Replacements in a minibinder against NinB

The target is the NinB protein from Alcaligenaceae.

Target sequence: MDKRRIRVTPATRQMLVQAILTAPDGHYVAIQEPNRSLNQNAKLHALCGDIAAQMKWMGRQLGVEDWKRLLVDSWMRETNRMQLVPSLDGKGVVALGQQTRALGVKDMADLIESIQAFGAMNSVQWSDEPHIPGWVQQ

Starting binder sequence: MSLEEKLKKAFRILLQHPEARHDLGEEFDEVYKTGDDELTKELIRKLKRMKRRFAKMPEVAKLIEEAIEILEQ

In silico complex, binder last:
Amino acid sequence: MDKRRIRVTPATRQMLVQAILTAPDGHYVAIQEPNRSLNQNAKLHALCGDIAAQMKWMGRQLGVEDWKRLLVDSWMRETNRMQLVPSLDGKGVVALGQQTRALGVKDMADLIESIQAFGAMNSVQWSDEPHIPGWVQQ
Amino acid sequence: MSLEEKLKKAFRILLQHPEARHDLGEEFDEVYKTGDDELTKELIRKLKRMKRRFAKMPEVAKLIEEAIEILEQ
Repeated sequence: MDKRRIRVTPATRQMLVQAILTAPDGHYVAIQEPNRSLNQNAKLHALCGDIAAQMKWMGRQLGVEDWKRLLVDSWMRETNRMQLVPSLDGKGVVALGQQTRALGVKDMADLIESIQAFGAMNSVQWSDEPHIPGWVQQ
Repeated sequence: MSLEEKLKKAFRILLQHPEARHDLGEEFDEVYKTGDDELTKELIRKLKRMKRRFAKMPEVAKLIEEAIEILEQ
């Protein structure tokens, strides 16, 4: 059975209660605060897509997920979050990283900012438009 | 200089280089609309973090520093 994530609202509350009552013995139920917004996930993916469309790494065209891995790795090193261990043969290092889905809102915002700076330094043109408040021109 | 005038001047400086102002409009707008001191401090901290990230682009980092100085007056 796939892990299900359903937001608790007045509309879903009774259905969630019934799901718990009928759940098999030995299953777990978790209630947790939201740990990031859906807009941040979409923004991260869009930024990585813009980079993938406009940049090569070491002469190679990389996909969105490969760029995301490189950019998250760079951010983790920059912020001292990276666990580096020797490879099993001792000839290299292996990064023990965290999945981005585990990041809170503040850390995800910081990651997004680091990626935006990286793209700017490499002349990436972002596909979204920045918000400019109307009072700026007054 | 009022907070509103500081925000206008700082944002216009950041507009000189589009990458330096990426995604800041909503945060400036929130400070402008509320005048909240804690939100202003958070905006300044974000600008300082951005400046460090643009260390390899001194023309952008300089514009960010100018914006920070205006907001800190």

All structures and effects on binding described here are inferred by computation, not observed in experiments.

The L7->E/D29->L change seems, in the prediction, to hurt binding badly. In the starting design, our first parent, L7 in helix 1 rests against target W135, while D29 in helix 2 hydrogen-bonds to that tryptophan and touches target P133. The mutant cannot be placed reliably on the target. A charge beside the ring and a lost hydrogen bond are both plausible causes.

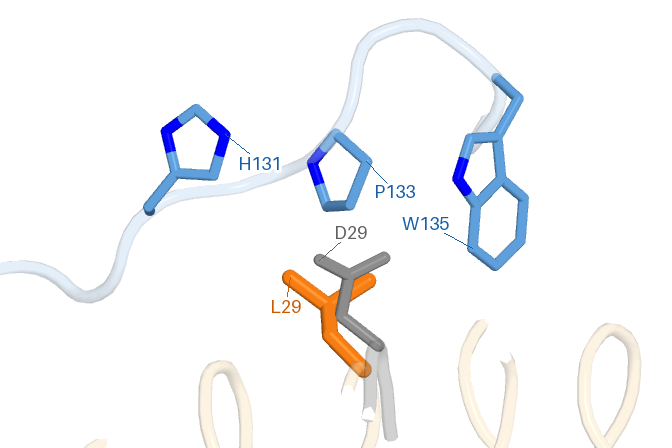
Binder D29->L, with the old side chain in gray, the new in orange, and target H131, P133 and W135 in blue. Throughout, dashed lines are the polar contacts of just the one model drawn; the description keeps to bonds found in a majority of the models.

For the D23->L/E27->D mutant, predicted binding is far better. Binder loop residue D23 forms a salt bridge with target K43 and a hydrogen bond with Q116, but lies near the target's negative D128. L23 makes no lasting contact, and in helix 2 the previously unengaged position 27 now puts an acid near target E113. Elsewhere, binder H22, L24 and D29 gain contacts with target P130, E113 and H131 respectively, although H22 leaves Q116 and binder R53 loses its bridge to E113. Relieving repulsion from D128 may let the loop settle, but neither replacement is tested alone. This mutant becomes the parent.

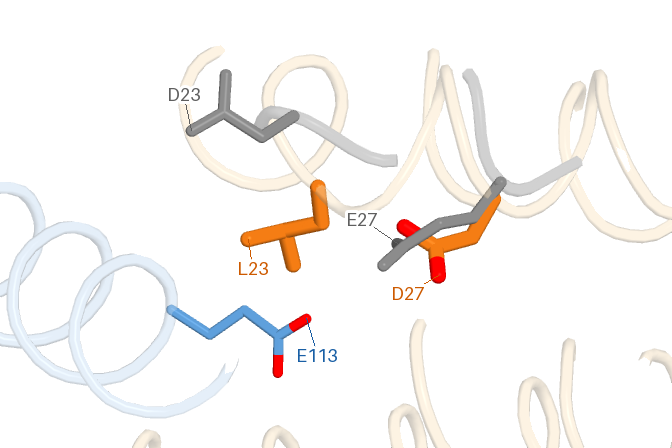
Binder D23->L/E27->D near target E113, with the old binder laid onto the new pose.

When introduced into this parent, F28->L/K46->R greatly impairs modelled binding. Binder position 28 in helix 2 still touches target W135, and position 46 in helix 3 keeps its salt bridge to target E113 but stops packing against it. Binder F11, L24 and E26 lose contacts with target I132, E113 and H131. Even conservative replacements can apparently shift the fit, and neither is kept.

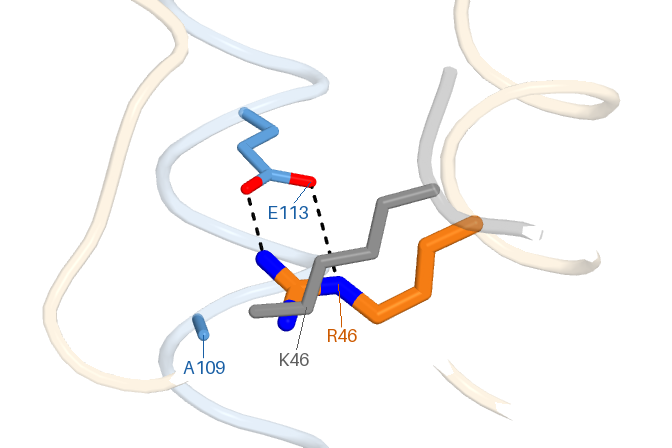
Binder K46->R beside target A109 and E113.

The predicted outcome of R12->N/K56->N is a loss of binding. R12 in binder helix 1 hydrogen-bonds to the backbone of target V136 and Q138, whereas asparagine only grazes V136 and Q137, probably because it is too short. Binder loop position 56 hardly reaches target M121 with either side chain. The parent stays.

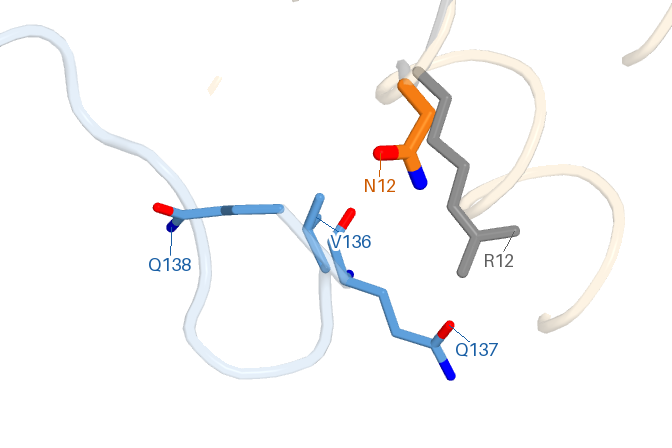
Binder R12->N beside target V136, Q137 and Q138.

The computed change in binding for F11->D/D29->F is a large decrease. In the parent, F11 in helix 1 lies against target I132, P133 and V136, and D29 hydrogen-bonds to target H131 and W135. No dependable arrangement emerges for the mutant. It offers a charge to a nonpolar patch and a hydrocarbon ring to hydrogen-bonding partners, and either mismatch could be responsible.

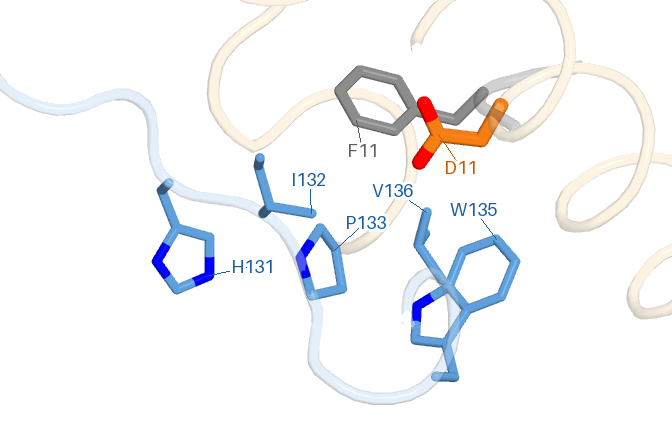
Binder F11->D among target I132, P133, W135 and V136.

The H22->W/K56->Y change looks very harmful to predicted binding. H22 in the parent's loop sits against target W126 and P130, while K56 only brushes target M121. The mutant's position on the target is uncertain, so crowding by the larger tryptophan is no more than a reasonable guess.

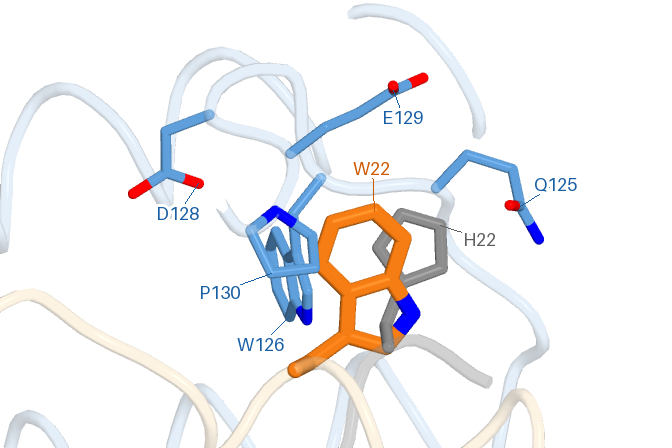
Binder H22->W near target W126, D128 and P130.

For the H22->L/R53->V mutant, the interface is expected to bind far worse. Parent R53 in helix 3 forms salt bridges with target E78 and D110 and lies along S114 and A117. Valine has neither the reach nor the charge for this, and leucine removes the binder's ring beside target W126 and P130. With no trustworthy model of the complex, the blame cannot be divided.

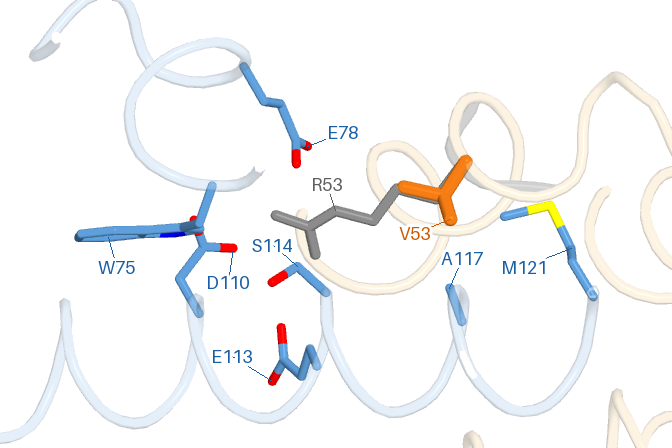
Binder R53->V laid onto the earlier design's pose, near target E78, D110, S114 and A117.

Introducing H22->I/R53->K sharply weakens predicted binding. Binder K53 keeps the bridge to target D110 and hydrogen-bonds to S114, but no longer engages E78. Binder I22 touches target Q116 and W126 and gives up P130, and binder L24 and E26 lose their packing too. Positive charge alone may not substitute for arginine's broad tip, although the missing histidine could matter as much.

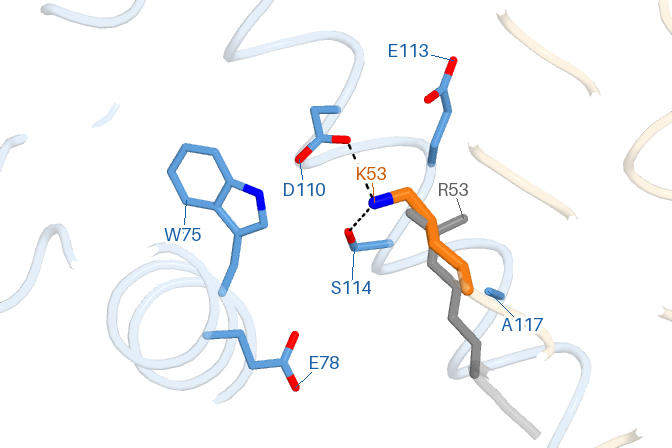
Binder R53->K with target E78, D110, E113 and S114.

The modelled outcome of F11->W/G25->D is a large loss of binding. Parent F11 fits against target I132, P133 and V136, and G25 in helix 2 just skims target H131 and P133. The mutant finds no convincing placement. Both replacements add bulk facing the same target loop, where there may be little room.

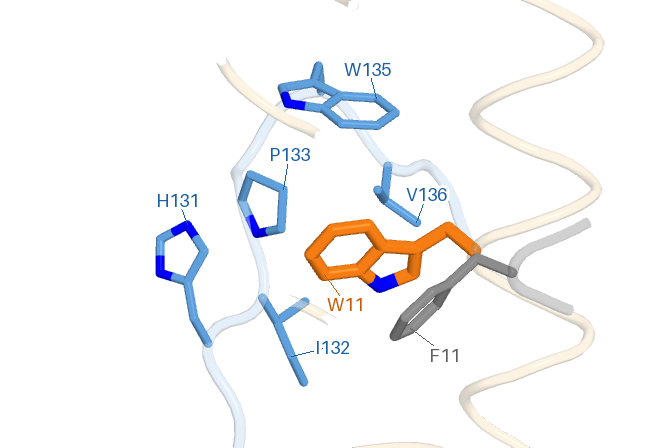
Binder F11->W beside target I132, P133 and V136.

For R21->K/M57->R, the prediction is a steep decrease in binding. Both positions lie in binder loops, with R21 leaning on target P130 and M57 on target M121. The mutant's contacts cannot be assigned with confidence. Trading a nonpolar contact between methionines for a charged side chain may be costly, as may shortening residue 21.

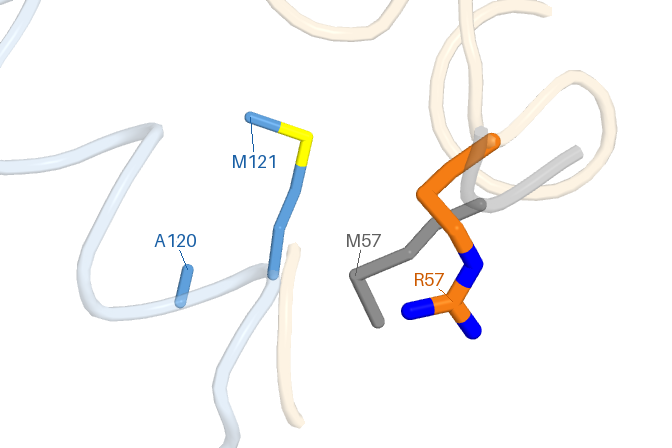
Binder M57->R next to target A120 and M121.

The L15->V/E19->D change appears to hurt computed binding greatly. L15 in binder helix 1 packs against target I132, which valine scarcely reaches. Binder loop position 19 still touches target A120, but binder H22, L24 and E26 come away from target P130, E113 and H131. Each replacement keeps its chemical character while shortening the side chain, which suggests that reach matters here.

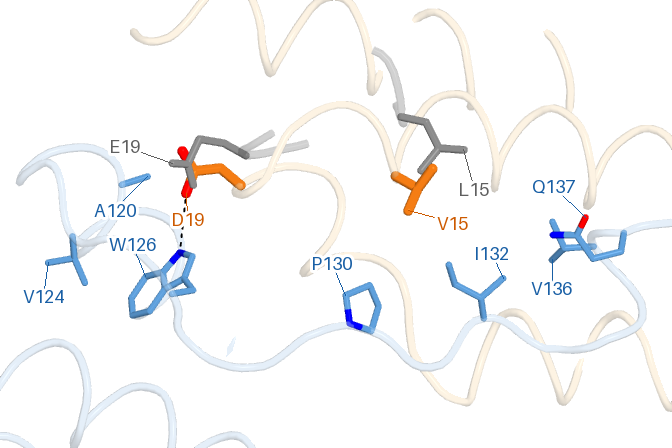
Binder L15->V/E19->D with target A120, W126, P130 and I132.

For the H22->R/R53->V mutant, predicted binding is far worse. Valine again removes the binder side chain that bridges to target E78 and D110, and a long, flexible arginine replaces the histidine beside target W126 and P130. The complex is too uncertain to interpret, but an arginine added at 22 evidently does not make up for what is removed.

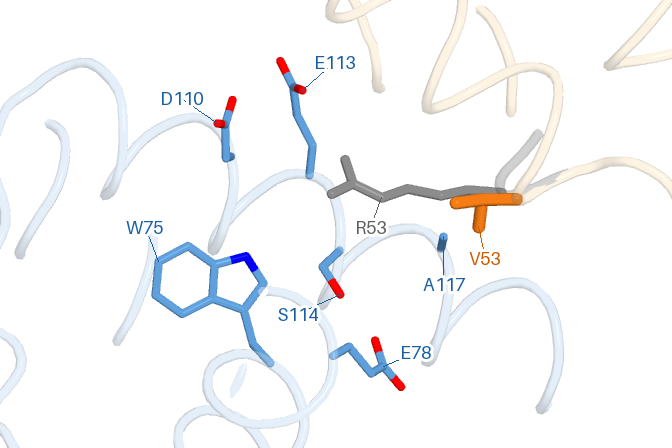
Binder R53->V facing target E78, D110, E113 and S114.

Placed in the parent, F11->I/D29->F severely impairs modelled binding. Isoleucine keeps binder position 11 nonpolar for target I132, P133 and V136, yet no well-defined complex results. Like the earlier F11->D/D29->F mutant, this one lacks both the ring at 11 and the aspartate that hydrogen-bonds to target H131 and W135, so their effects remain entangled.

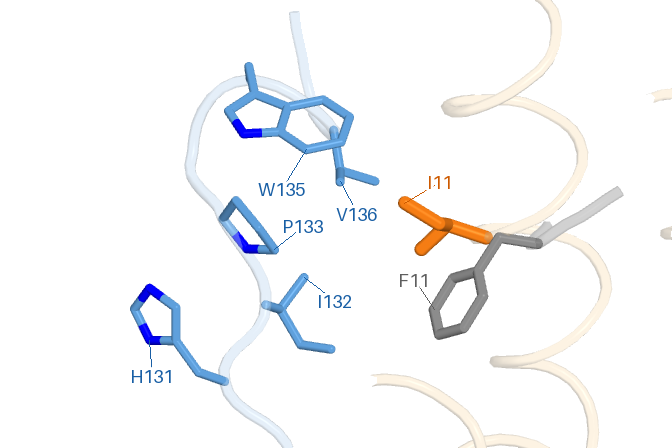
Binder F11->I near target I132, P133 and V136.

The predicted outcome of R21->Y/M50->R is a gain in binding. Binder Y21 keeps the contact with target P130 and extends it to I132, a nonpolar surface suited to a ring. In binder helix 3, M50 merely rests on target E113, whereas R50 forms a salt bridge with it and hydrogen-bonds to Q116. Binder E19 gains hydrogen bonds to target Q116 and W126, while binder L24 and R49 let go of E113. Either replacement could supply the benefit, and both pass into the new parent.

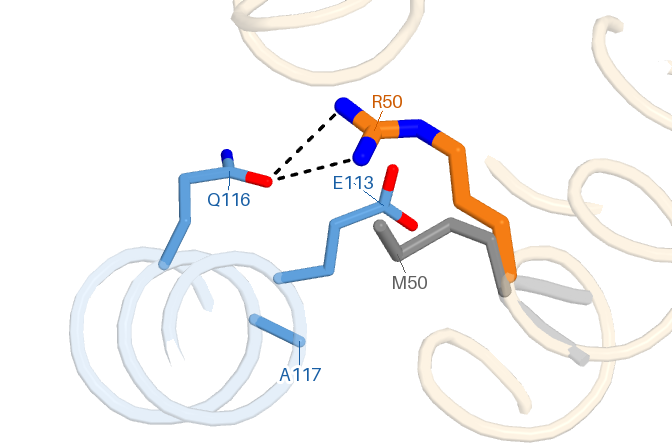
Binder M50->R with target E113, Q116 and A117.

The expected change in binding for L15->K/Y32->I is a decrease. Binder K15 still lies against target I132, and I32 in helix 2 still meets target W135, though binder L7 loses W135 and H22 stops packing against target D128. The contacts at the replaced positions do not explain the result. A charge beside isoleucine or the loss of an aromatic neighbour for tryptophan may contribute. The parent stays.

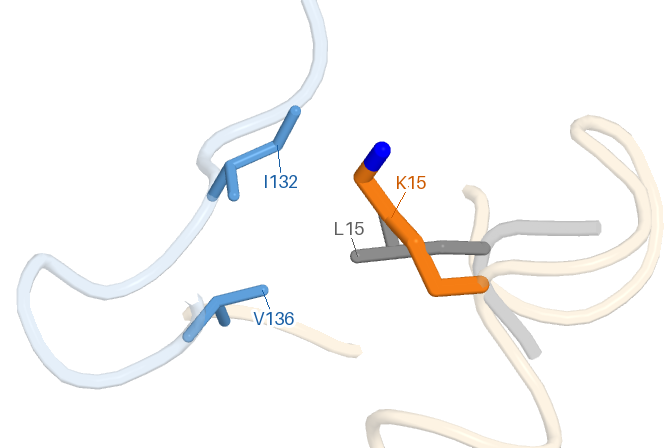
Binder L15->K beside target I132 and V136.

The E26->S/R49->L change seems to hurt a great deal in the model. Parent E26 in helix 2 lies against target H131, and R49 in helix 3 forms a salt bridge with target D110. Serine and leucine make only glancing contact with those partners, and binder L23 loses the packing it has in this parent against target I112 and E113. The shorter, uncharged side chains probably loosen the hold of one or both helices.

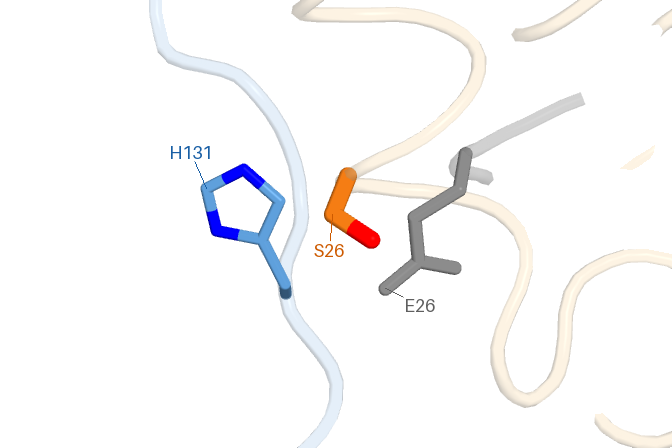
Binder E26->S next to target H131.

For the H22->V/D29->V mutant, computed binding is far worse. Parent H22 nestles among target Q116, W126, D128 and P130 and hydrogen-bonds to D128, while valine retains only Q116 and P130. Binder V29 still touches target P133 but loses the hydrogen bonds to H131 and W135. Nonpolar contact alone seems a poor substitute at one or both sites, and neither replacement is kept.

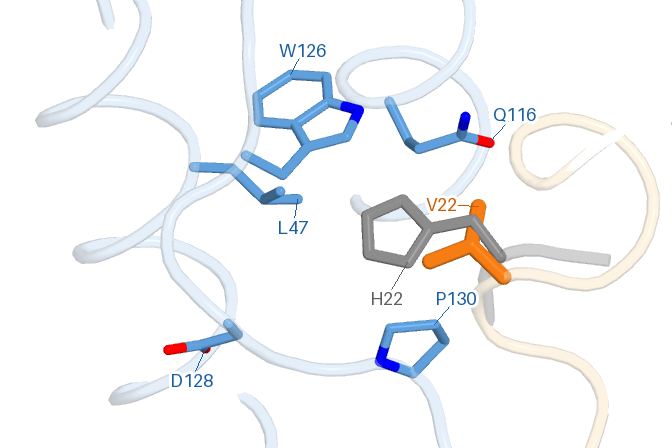
Binder H22->V among target Q116, W126, D128 and P130.

The best design overall carries D23->L/E27->D and R21->Y/M50->R. It is predicted to bind far better than the starting design, with a confidently modelled interface.

Final binder sequence: MSLEEKLKKAFRILLQHPEAYHLLGEDFDEVYKTGDDELTKELIRKLKRRKRRFAKMPEVAKLIEEAIEILEQ

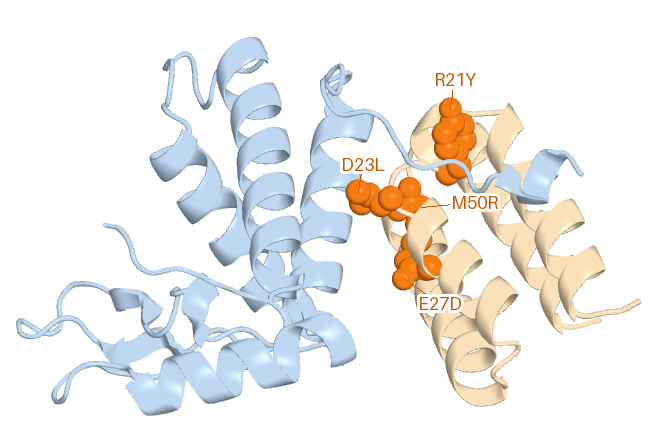
The whole final complex, with the target in pale blue, the binder in pale orange, and side chains that differ from the start as orange spheres.

The predictions favor a binder that meets three parts of this target, though paired replacements make each single-position preference an inference. Along target P130 to Q138, they favor nonpolar and aromatic side chains at binder L7, F11, L15, Y21, F28 and Y32. Alongside these, binder E26 reaches target H131, D29 hydrogen-bonds to H131 and W135, and the long R12 reaches the target backbone.

Around target Q116, W126 and D128, they favor hydrogen-bonding side chains in the binder loop, with glutamate at 19 and histidine at 22. Every mutant lacking that histidine fares far worse in the models. Leucine at binder position 23, introduced together with D27, is preferred to an acid near target D128.

Against the acidic target residues E78, D110 and E113, they favor long, positive side chains on binder helix 3, namely K46, R49, R50 and R53, with nonpolar F54 and M57 covering target A117, A120 and M121. Throughout, the predictions argue against shortening side chains that reach a partner, putting charges on nonpolar patches, adding bulk where the fit is already close, and exchanging the hydrogen bonds of binder H22 and D29 for nonpolar contact.